Nanobody variants against a DUF1127 protein

The target is a DUF1127 domain-containing protein from Rhodobacterales, and the sequence used here may be just one domain of it: MAYTTSIRTAPTLIERLVAFKNDLAERHAKYRVYRTTLNELQTLSDRELADLGLSPSNVKSVAYEAAYKN

The site is a mostly helical surface on which leucines lie among acidic and small polar side chains. The binder is a 120-residue nanobody (VHH), numbered sequentially along its chain rather than by an antibody scheme.

Starting design: EVQLVESGGGLVQAGGSLRLSCAASGFTFSDYHMDWYRQAPGKQRVVVASILASGLPLYSNSVKGRFTISRDNAKNTVYLQMNSLKPEDTAVYYCAASSEESRPLGLHYWGQGTQVTVSS

Computed backbone of the complex, before any changes:
Amino acid sequence: MAYTTSIRTAPTLIERLVAFKNDLAERHAKYRVYRTTLNELQTLSDRELADLGLSPSNVKSVAYEAAYKN
Amino acid sequence: EVQLVESGGGLVQAGGSLRLSCAASGFTFSDYHMDWYRQAPGKQRVVVASILASGLPLYSNSVKGRFTISRDNAKNTVYLQMNSLKPEDTAVYYCAASSEESRPLGLHYWGQGTQVTVSS
Repeated sequence: MAYTTSIRTAPTLIERLVAFKNDLAERHAKYRVYRTTLNELQTLSDRELADLGLSPSNVKSVAYEAAYKN
Repeated sequence: EVQLVESGGGLVQAGGSLRLSCAASGFTFSDYHMDWYRQAPGKQRVVVASILASGLPLYSNSVKGRFTISRDNAKNTVYLQMNSLKPEDTAVYYCAASSEESRPLGLHYWGQGTQVTVSS
């Protein structure tokens, strides 16, 4: 029986900086989705929110789930 | 010119399914909130489901778990999959569109409507 062991190399400083910048960009993109969704929900009247199963008290949590949960 | 053209309505037995489509043209579809409304005889037109430009679907309590709204931005089309249909779902269903800019002004574009009839 033969085994193949994978060998990893440590990431370079440049690779770590790129990963950090990409992570930061992703976090900013999700915040933009959150703000956009929240703004859209806040244009709805209380009646429209109620008709769609929402209340003014839960629109922030709905926007958060849309932006940050898969 | 803005056009919204609904299709897929018809007569169906209770417990059945229908899929409505609304083909849109004349605006940047991906920037628009899309809605399905319905109006039963003698009743006010009410929202049934919405899908925001961000892609978030919202549903009235009367249809949650039975209806699914979706959009295909490549085809400029919004869909309403209606399952487990009940006689009280009988109505004319309308497609509507608004942007973040037009909604506060009370401006919506409307389709012509498609009849859905659910028999017992």

At the start, the binder's V47, S50 and L58 rest against target L52, while its H33, L52 and S54 gather around target E40. Each variant makes one substitution in the working design, meaning the best design so far. All structures and outcomes here are computed predictions, untested by experiment.

1. Is the variant with L to K at position 58 predicted to bind more tightly or more loosely than the starting design? Far more loosely, in the prediction. The binder's L58, in CDR2, lies against target L52 and L54, and with lysine there the complex cannot be modelled with confidence. A charged group is probably a poor partner for those two leucines.

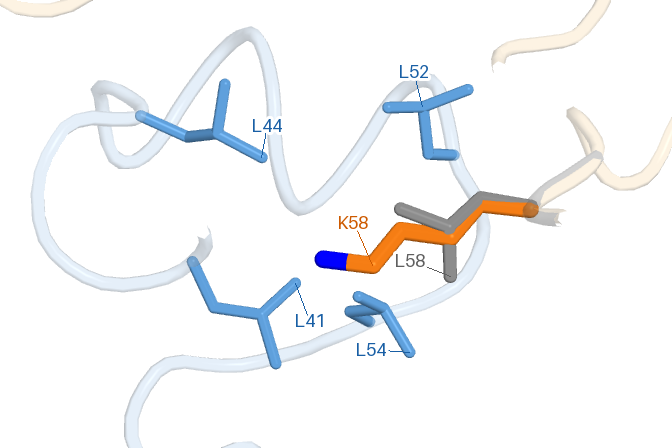
L to K at position 58, laid onto the earlier pose, with the old side chain gray, the new one orange, and target L41, L44, L52 and L54 blue. Each close-up shows one of several predicted models, with close polar atoms joined by dashes; the text follows the consensus of the predictions, so the two can differ.

2. Imagine a variant that differs only by D to S at position 31. How would its affinity compare? Predicted affinity is roughly unchanged, so D31 stays. Neither side chain at this CDR1 position keeps a steady contact with the target, which may explain the indifference. Elsewhere, binder R103 gains a salt bridge to target E48, without evident benefit.

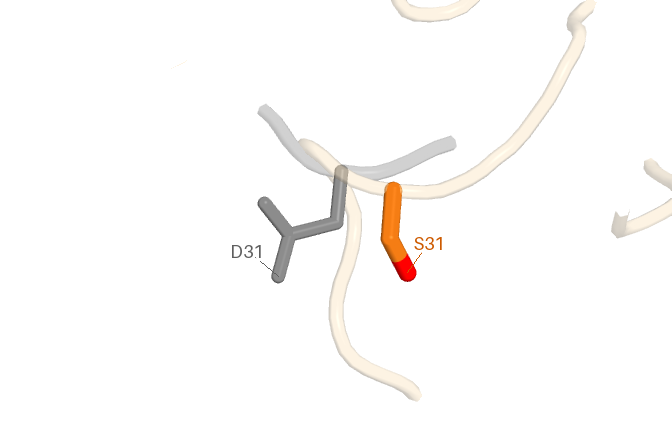
D to S at position 31, with no target residue near enough to draw.

3. Does R to F at position 103 strengthen the binder's modelled hold? No, predicted binding gets far weaker. R103, in the binder's CDR3, leans on target L44, whereas the phenylalanine variant has no reliable placement. An aromatic ring could in principle suit a leucine, so the arginine seems to supply more than nonpolar surface.

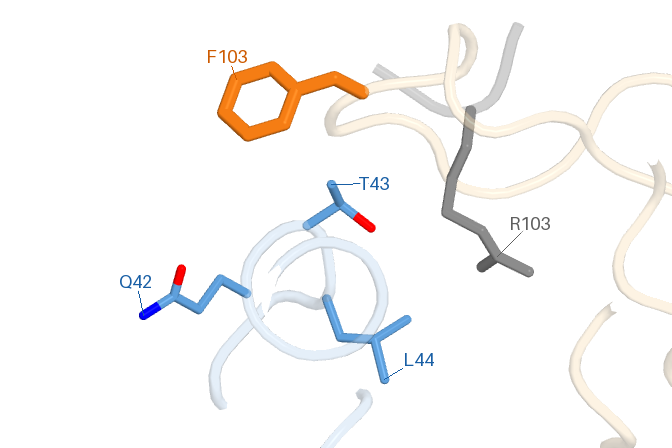
R to F at position 103, laid onto the earlier pose, with target Q42, T43 and L44.

4. With L to H at position 58, is binding expected to be tighter or looser? It is predicted to be much looser. The binder's leucine nestles against target L52 and L54, but the histidine variant finds no convincing position on the target. A flat, polar ring probably matches this oily patch less well than an aliphatic side chain does.

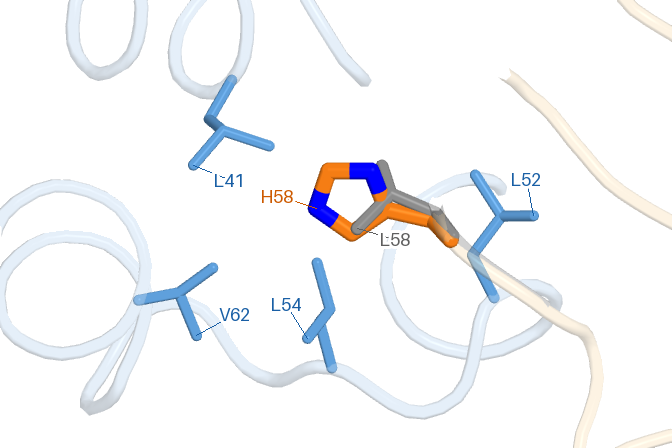
L to H at position 58, laid onto the earlier pose, with target L41, L52, L54 and V62.

5. Suppose the only difference is L to Y at position 52. What happens to affinity? Computed affinity is far lower. The binder's own L52, in CDR2, sits against target E40 and L41, and with tyrosine the arrangement of the two proteins becomes uncertain. The larger, stiffer side chain may not fit against the helix.

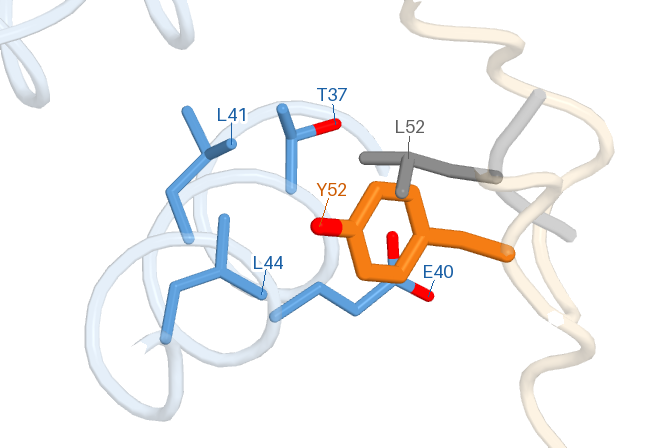
L to Y at binder position 52, with target T37, E40, L41 and L44.

6. Does R to L at position 103 improve the predicted grip? No, modelled binding is much weaker. Leucine might seem a natural replacement for arginine's contact with target L44, yet no dependable complex emerges. The loss of arginine's length and charged tip is a plausible cause, given that target E48 is within its reach.

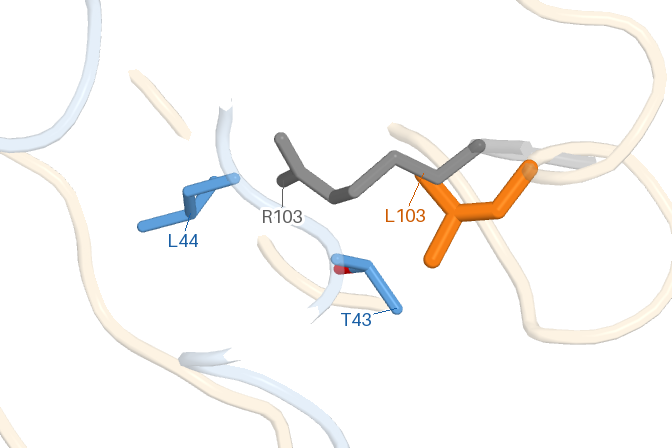
R to L at position 103, laid onto the earlier pose, with target T43 and L44.

7. Would R to T at position 103 tighten or loosen predicted binding? It loosens it greatly in the model. Threonine is short, branched and neutral, and probably cannot span the gap that arginine crosses to touch target L44. The variant's placement is too doubtful for any new contacts to be described.

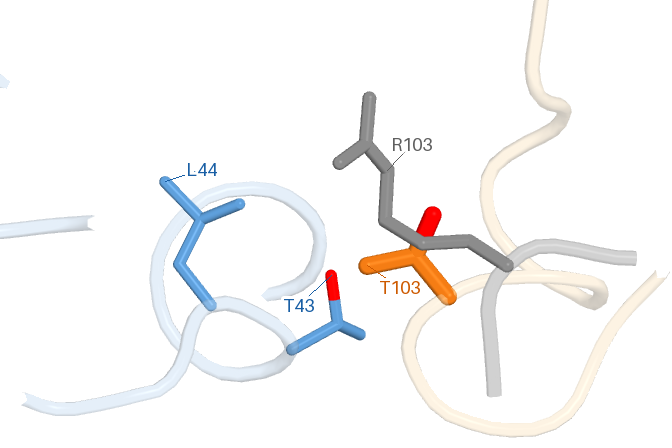
R to T at position 103, laid onto the earlier pose, with target T43 and L44.

8. Picture the working design with L to H at position 52. How does its affinity compare? It is predicted to be far lower. Leucine's fit against target E40 and L41 gives way to a complex that cannot be placed reliably. Taken with the tyrosine variant, this suggests that the spot is ill suited to rings bearing polar groups.

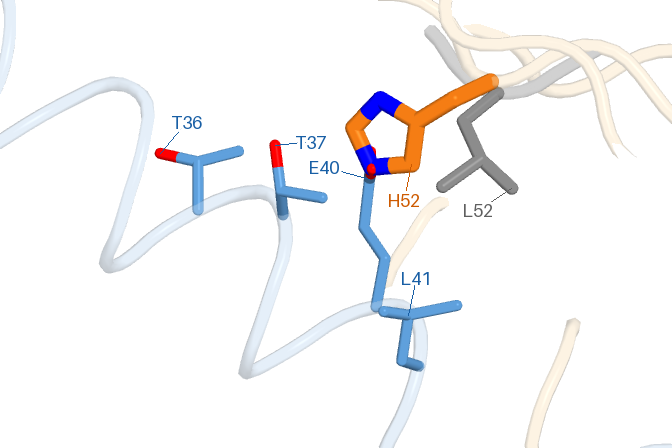
L to H at binder position 52, laid onto the earlier pose, with target T36, T37, E40 and L41.

9. Does E to Q at position 100 strengthen the modelled hold? Yes, predicted binding is stronger, and this variant becomes the working design. In CDR3, E100 only grazes target N39, whereas Q100 hydrogen-bonds to that residue's backbone and rests on target T43. Binder R103 also gains a salt bridge to target E48. The amide likely helps by offering a hydrogen-bond donor and removing a negative charge near an acidic surface.

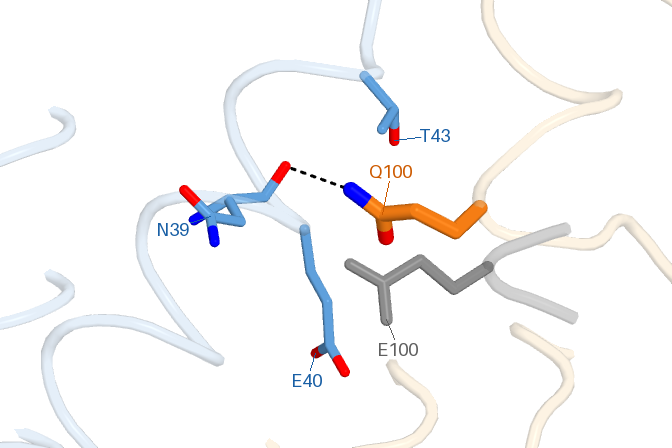
E to Q at position 100, with target N39, E40 and T43.

10. Is the variant with R to K at position 103 expected to bind more tightly or more loosely? Far more loosely, by prediction. Arginine now both touches target L44 and pairs with target E48, while the lysine variant has no trustworthy pose. Positive charge alone is apparently not enough, and arginine's longer reach and broad guanidinium group may be what matter.

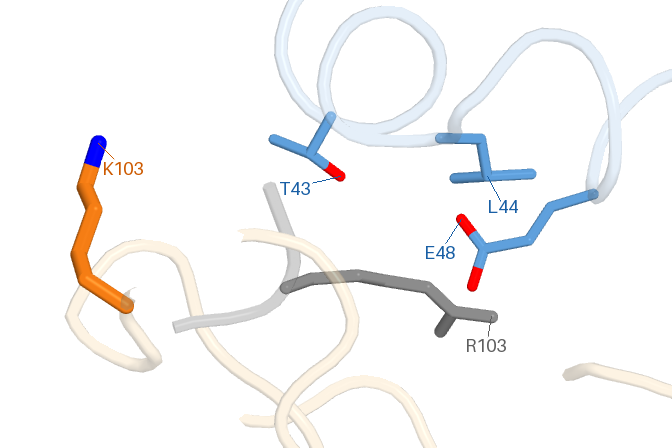
R to K at position 103, laid onto the earlier pose, with target T43, L44 and E48.

11. Consider a variant with S to I at position 50. Where does its affinity stand? Predicted affinity is comparable, and S50 is kept. Both side chains at this CDR2 position touch target L52, and in the variant binder R103 also meets target T43. There seems to be room for a larger nonpolar group, but no clear reward.

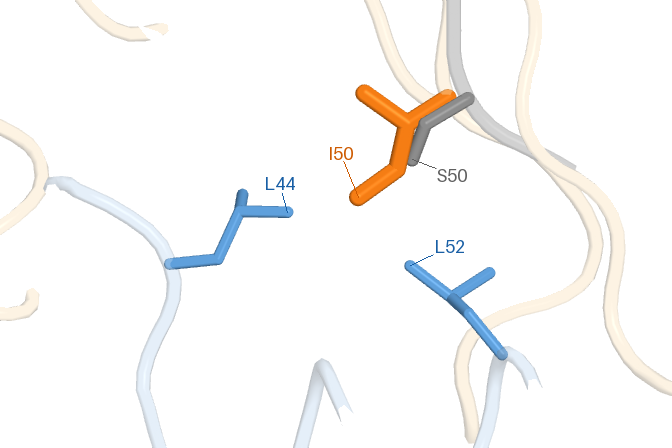
S to I at position 50, with target L44 and L52.

12. Does S to F at position 54 firm up predicted binding? No, it is computed to be weaker. In the working design, this CDR2 serine makes two hydrogen bonds with target E40, one involving backbone. Phenylalanine keeps only the backbone bond and spreads onto target V33 and T36. Among other shifts, binder Y37 gains a hydrogen bond to target E48 and binder Q100 loses its bond to target N39. The added contacts apparently do not repay the lost ones.

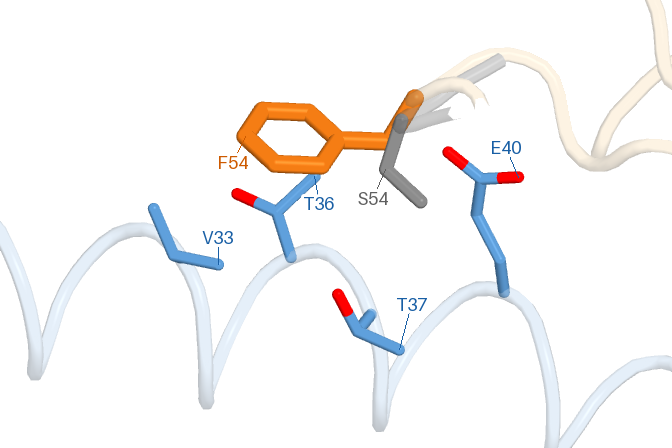
S to F at position 54, with target V33, T36, T37 and E40.

13. With A to K at position 53, is the modelled binding tighter or looser? It is predicted to be looser. A53, in CDR2, scarcely reaches target E40, while lysine lies along target T36 and E40 and adds a backbone hydrogen bond to the latter. However, binder H33, L56 and Q100 lose contacts with target E40, L41 and N39, respectively, although L56 picks up target A66. The long side chain may unsettle its neighbours.

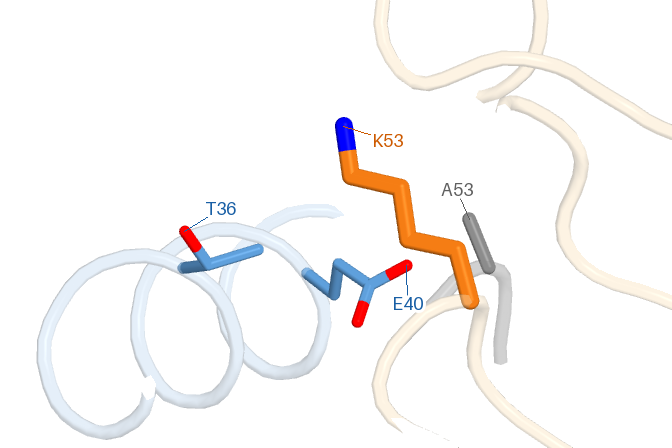
A to K at position 53, with target T36 and E40.

14. Imagine changing only L to V at position 58. How would affinity respond? It is predicted to stay about level, so L58 remains. Valine keeps leucine's contacts with target L52 and L54, supporting the idea that this position needs aliphatic character. Elsewhere, binder Y37 bonds to target E48 and binder V46 meets target D51, but binder D35 comes close to the like-charged E48, perhaps offsetting those gains.

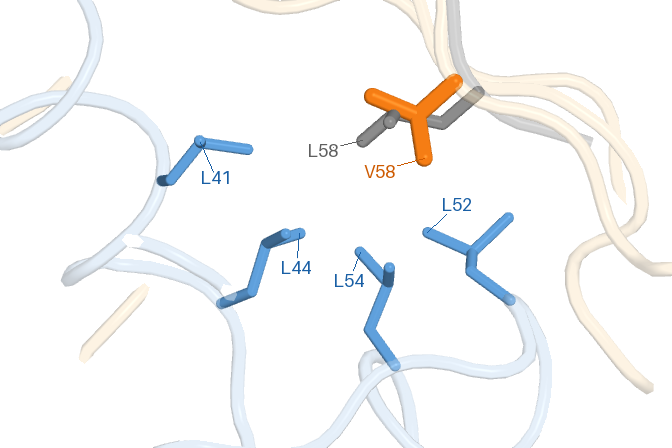
L to V at position 58, with target L41, L44, L52 and L54.

15. Does H to Y at position 33 strengthen the predicted grip? Yes, modelled binding is stronger, and Y33 joins Q100 in the working design. The CDR1 histidine touches only target E40. Tyrosine keeps that contact, reaches target L44, and hydrogen-bonds to target T43 and the E40 backbone. Binder A53 also gains a backbone bond to E40, while binder Q100 loses its bond to target N39. A ring tipped with a hydroxyl seems well matched to this partly polar, partly oily spot.

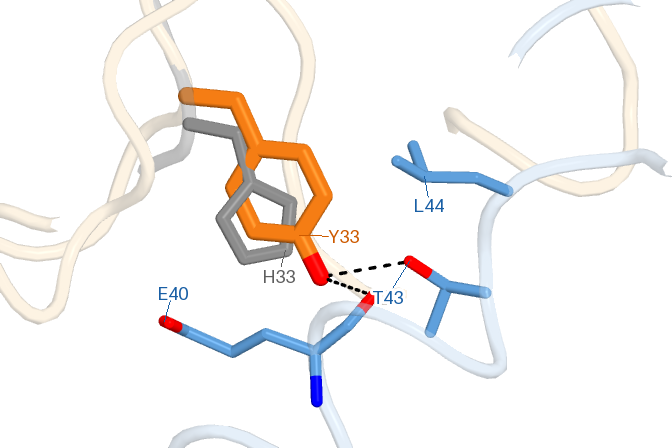
H to Y at position 33, with target E40, T43 and L44.

16. Would S to N at position 54 make predicted binding tighter or looser? Much looser, according to the model. Asparagine trades serine's two hydrogen bonds with target E40 for one with target T37. Binder Y33 comes off target L44, and binder L56 off target T37 and L41. New framework bonds to target R47, E48 and D51 do not compensate, suggesting that the small serine helps seat CDR2 on the helix.

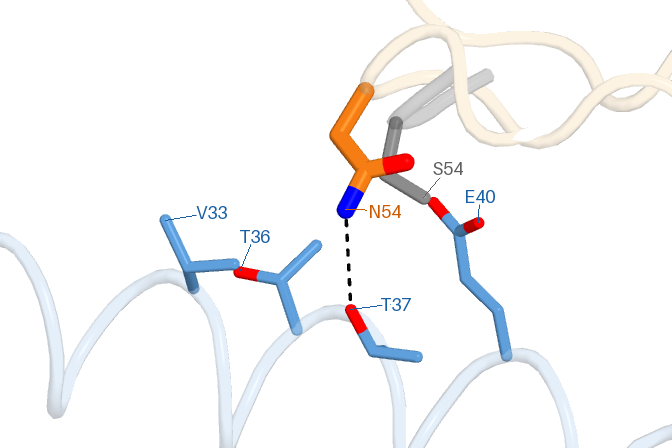
S to N at position 54, with target V33, T36, T37 and E40.

17. Suppose A to K at position 53 is made with Y33 now present. How does affinity compare? Computed affinity is far lower than the working design's. Lysine keeps alanine's backbone hydrogen bond to target E40 and presses against that residue, but binder Y33 loses target L44 and binder L56 loses target T37. No salt bridge appears despite the opposite charges, and the added bulk again seems to disturb nearby packing.

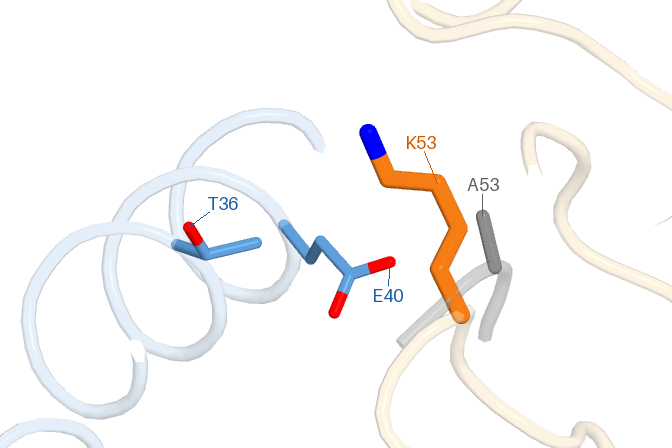
A to K at position 53 in the design carrying Y33, with target T36 and E40.

18. Does A to P at position 53 reinforce the modelled hold? Yes, predicted binding strengthens, and P53 enters the working design. Proline gives up the backbone hydrogen bond to target E40 and sits against that residue instead. Around target T43, binder Y33 exchanges a hydrogen bond for packing, binder Q100 gains a hydrogen bond, and binder R103 makes contact. The compact ring may hold CDR2 in a favorable shape.

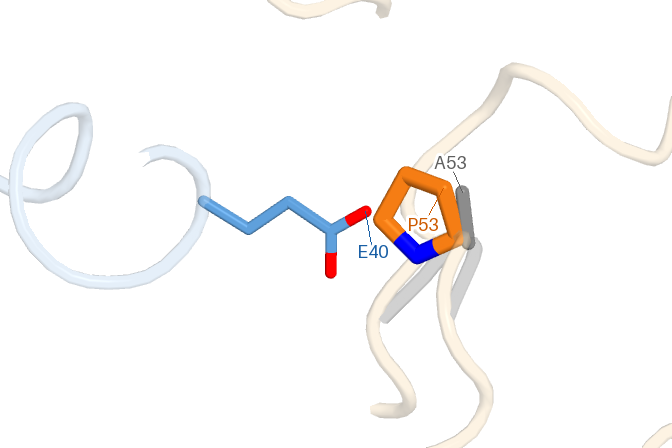
A to P at position 53, with target E40.

19. Is the variant with P to N at position 53 expected to bind more tightly or more loosely? Far more loosely, in the prediction, so P53 stays. Asparagine restores the backbone hydrogen bond to target E40 but loses proline's packing there, and the rearrangement around target T43 is reversed. Compactness and loop shape appear to count for more than that one bond.

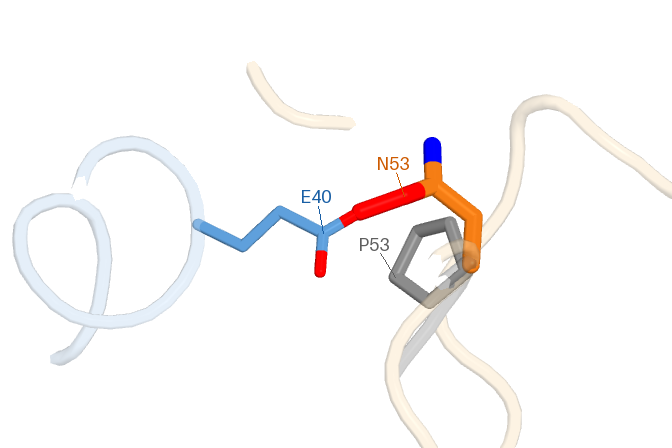
P to N at position 53, with target E40.

The best design overall carries H to Y at position 33, A to P at position 53 and E to Q at position 100. It is predicted to bind far better than the starting design, and its interface is modelled with confidence.

Final design: EVQLVESGGGLVQAGGSLRLSCAASGFTFSDYYMDWYRQAPGKQRVVVASILPSGLPLYSNSVKGRFTISRDNAKNTVYLQMNSLKPEDTAVYYCAASSQESRPLGLHYWGQGTQVTVSS

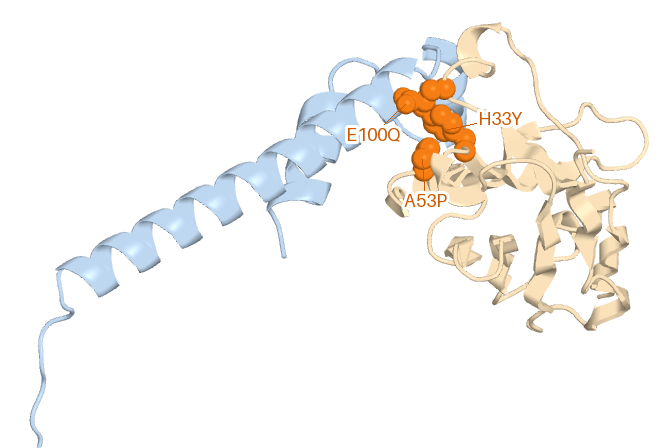
The whole final complex, with the target pale blue, the binder pale orange, and the side chains that differ from the start as orange spheres.

What does this target want from a binder? The predictions favor aliphatic side chains against its leucines. Binder L52 covers target E40 and L41, and leucine or valine at binder position 58 covers target L52 and L54, with the binder's V47, S50 and L56 extending the packing. Position 50 also tolerates isoleucine.

Around target N39, E40 and T43, the predictions favor neutral, well-fitted groups on the binder: tyrosine at 33 for both packing and hydrogen bonding, compact proline at 53, a small serine at 54 bonded to E40, and glutamine rather than glutamate at 100. At binder position 103 they favor arginine, which lies across target T43 and L44 and pairs with target E48.

They argue against lysine or histidine at binder position 58, tyrosine or histidine at 52, lysine or asparagine at 53, phenylalanine or asparagine at 54, and every replacement tried for R103, even lysine. Extra contacts from one side chain are a poor guide on their own, since several variants gain them while their neighbours lose contact and predicted binding falls.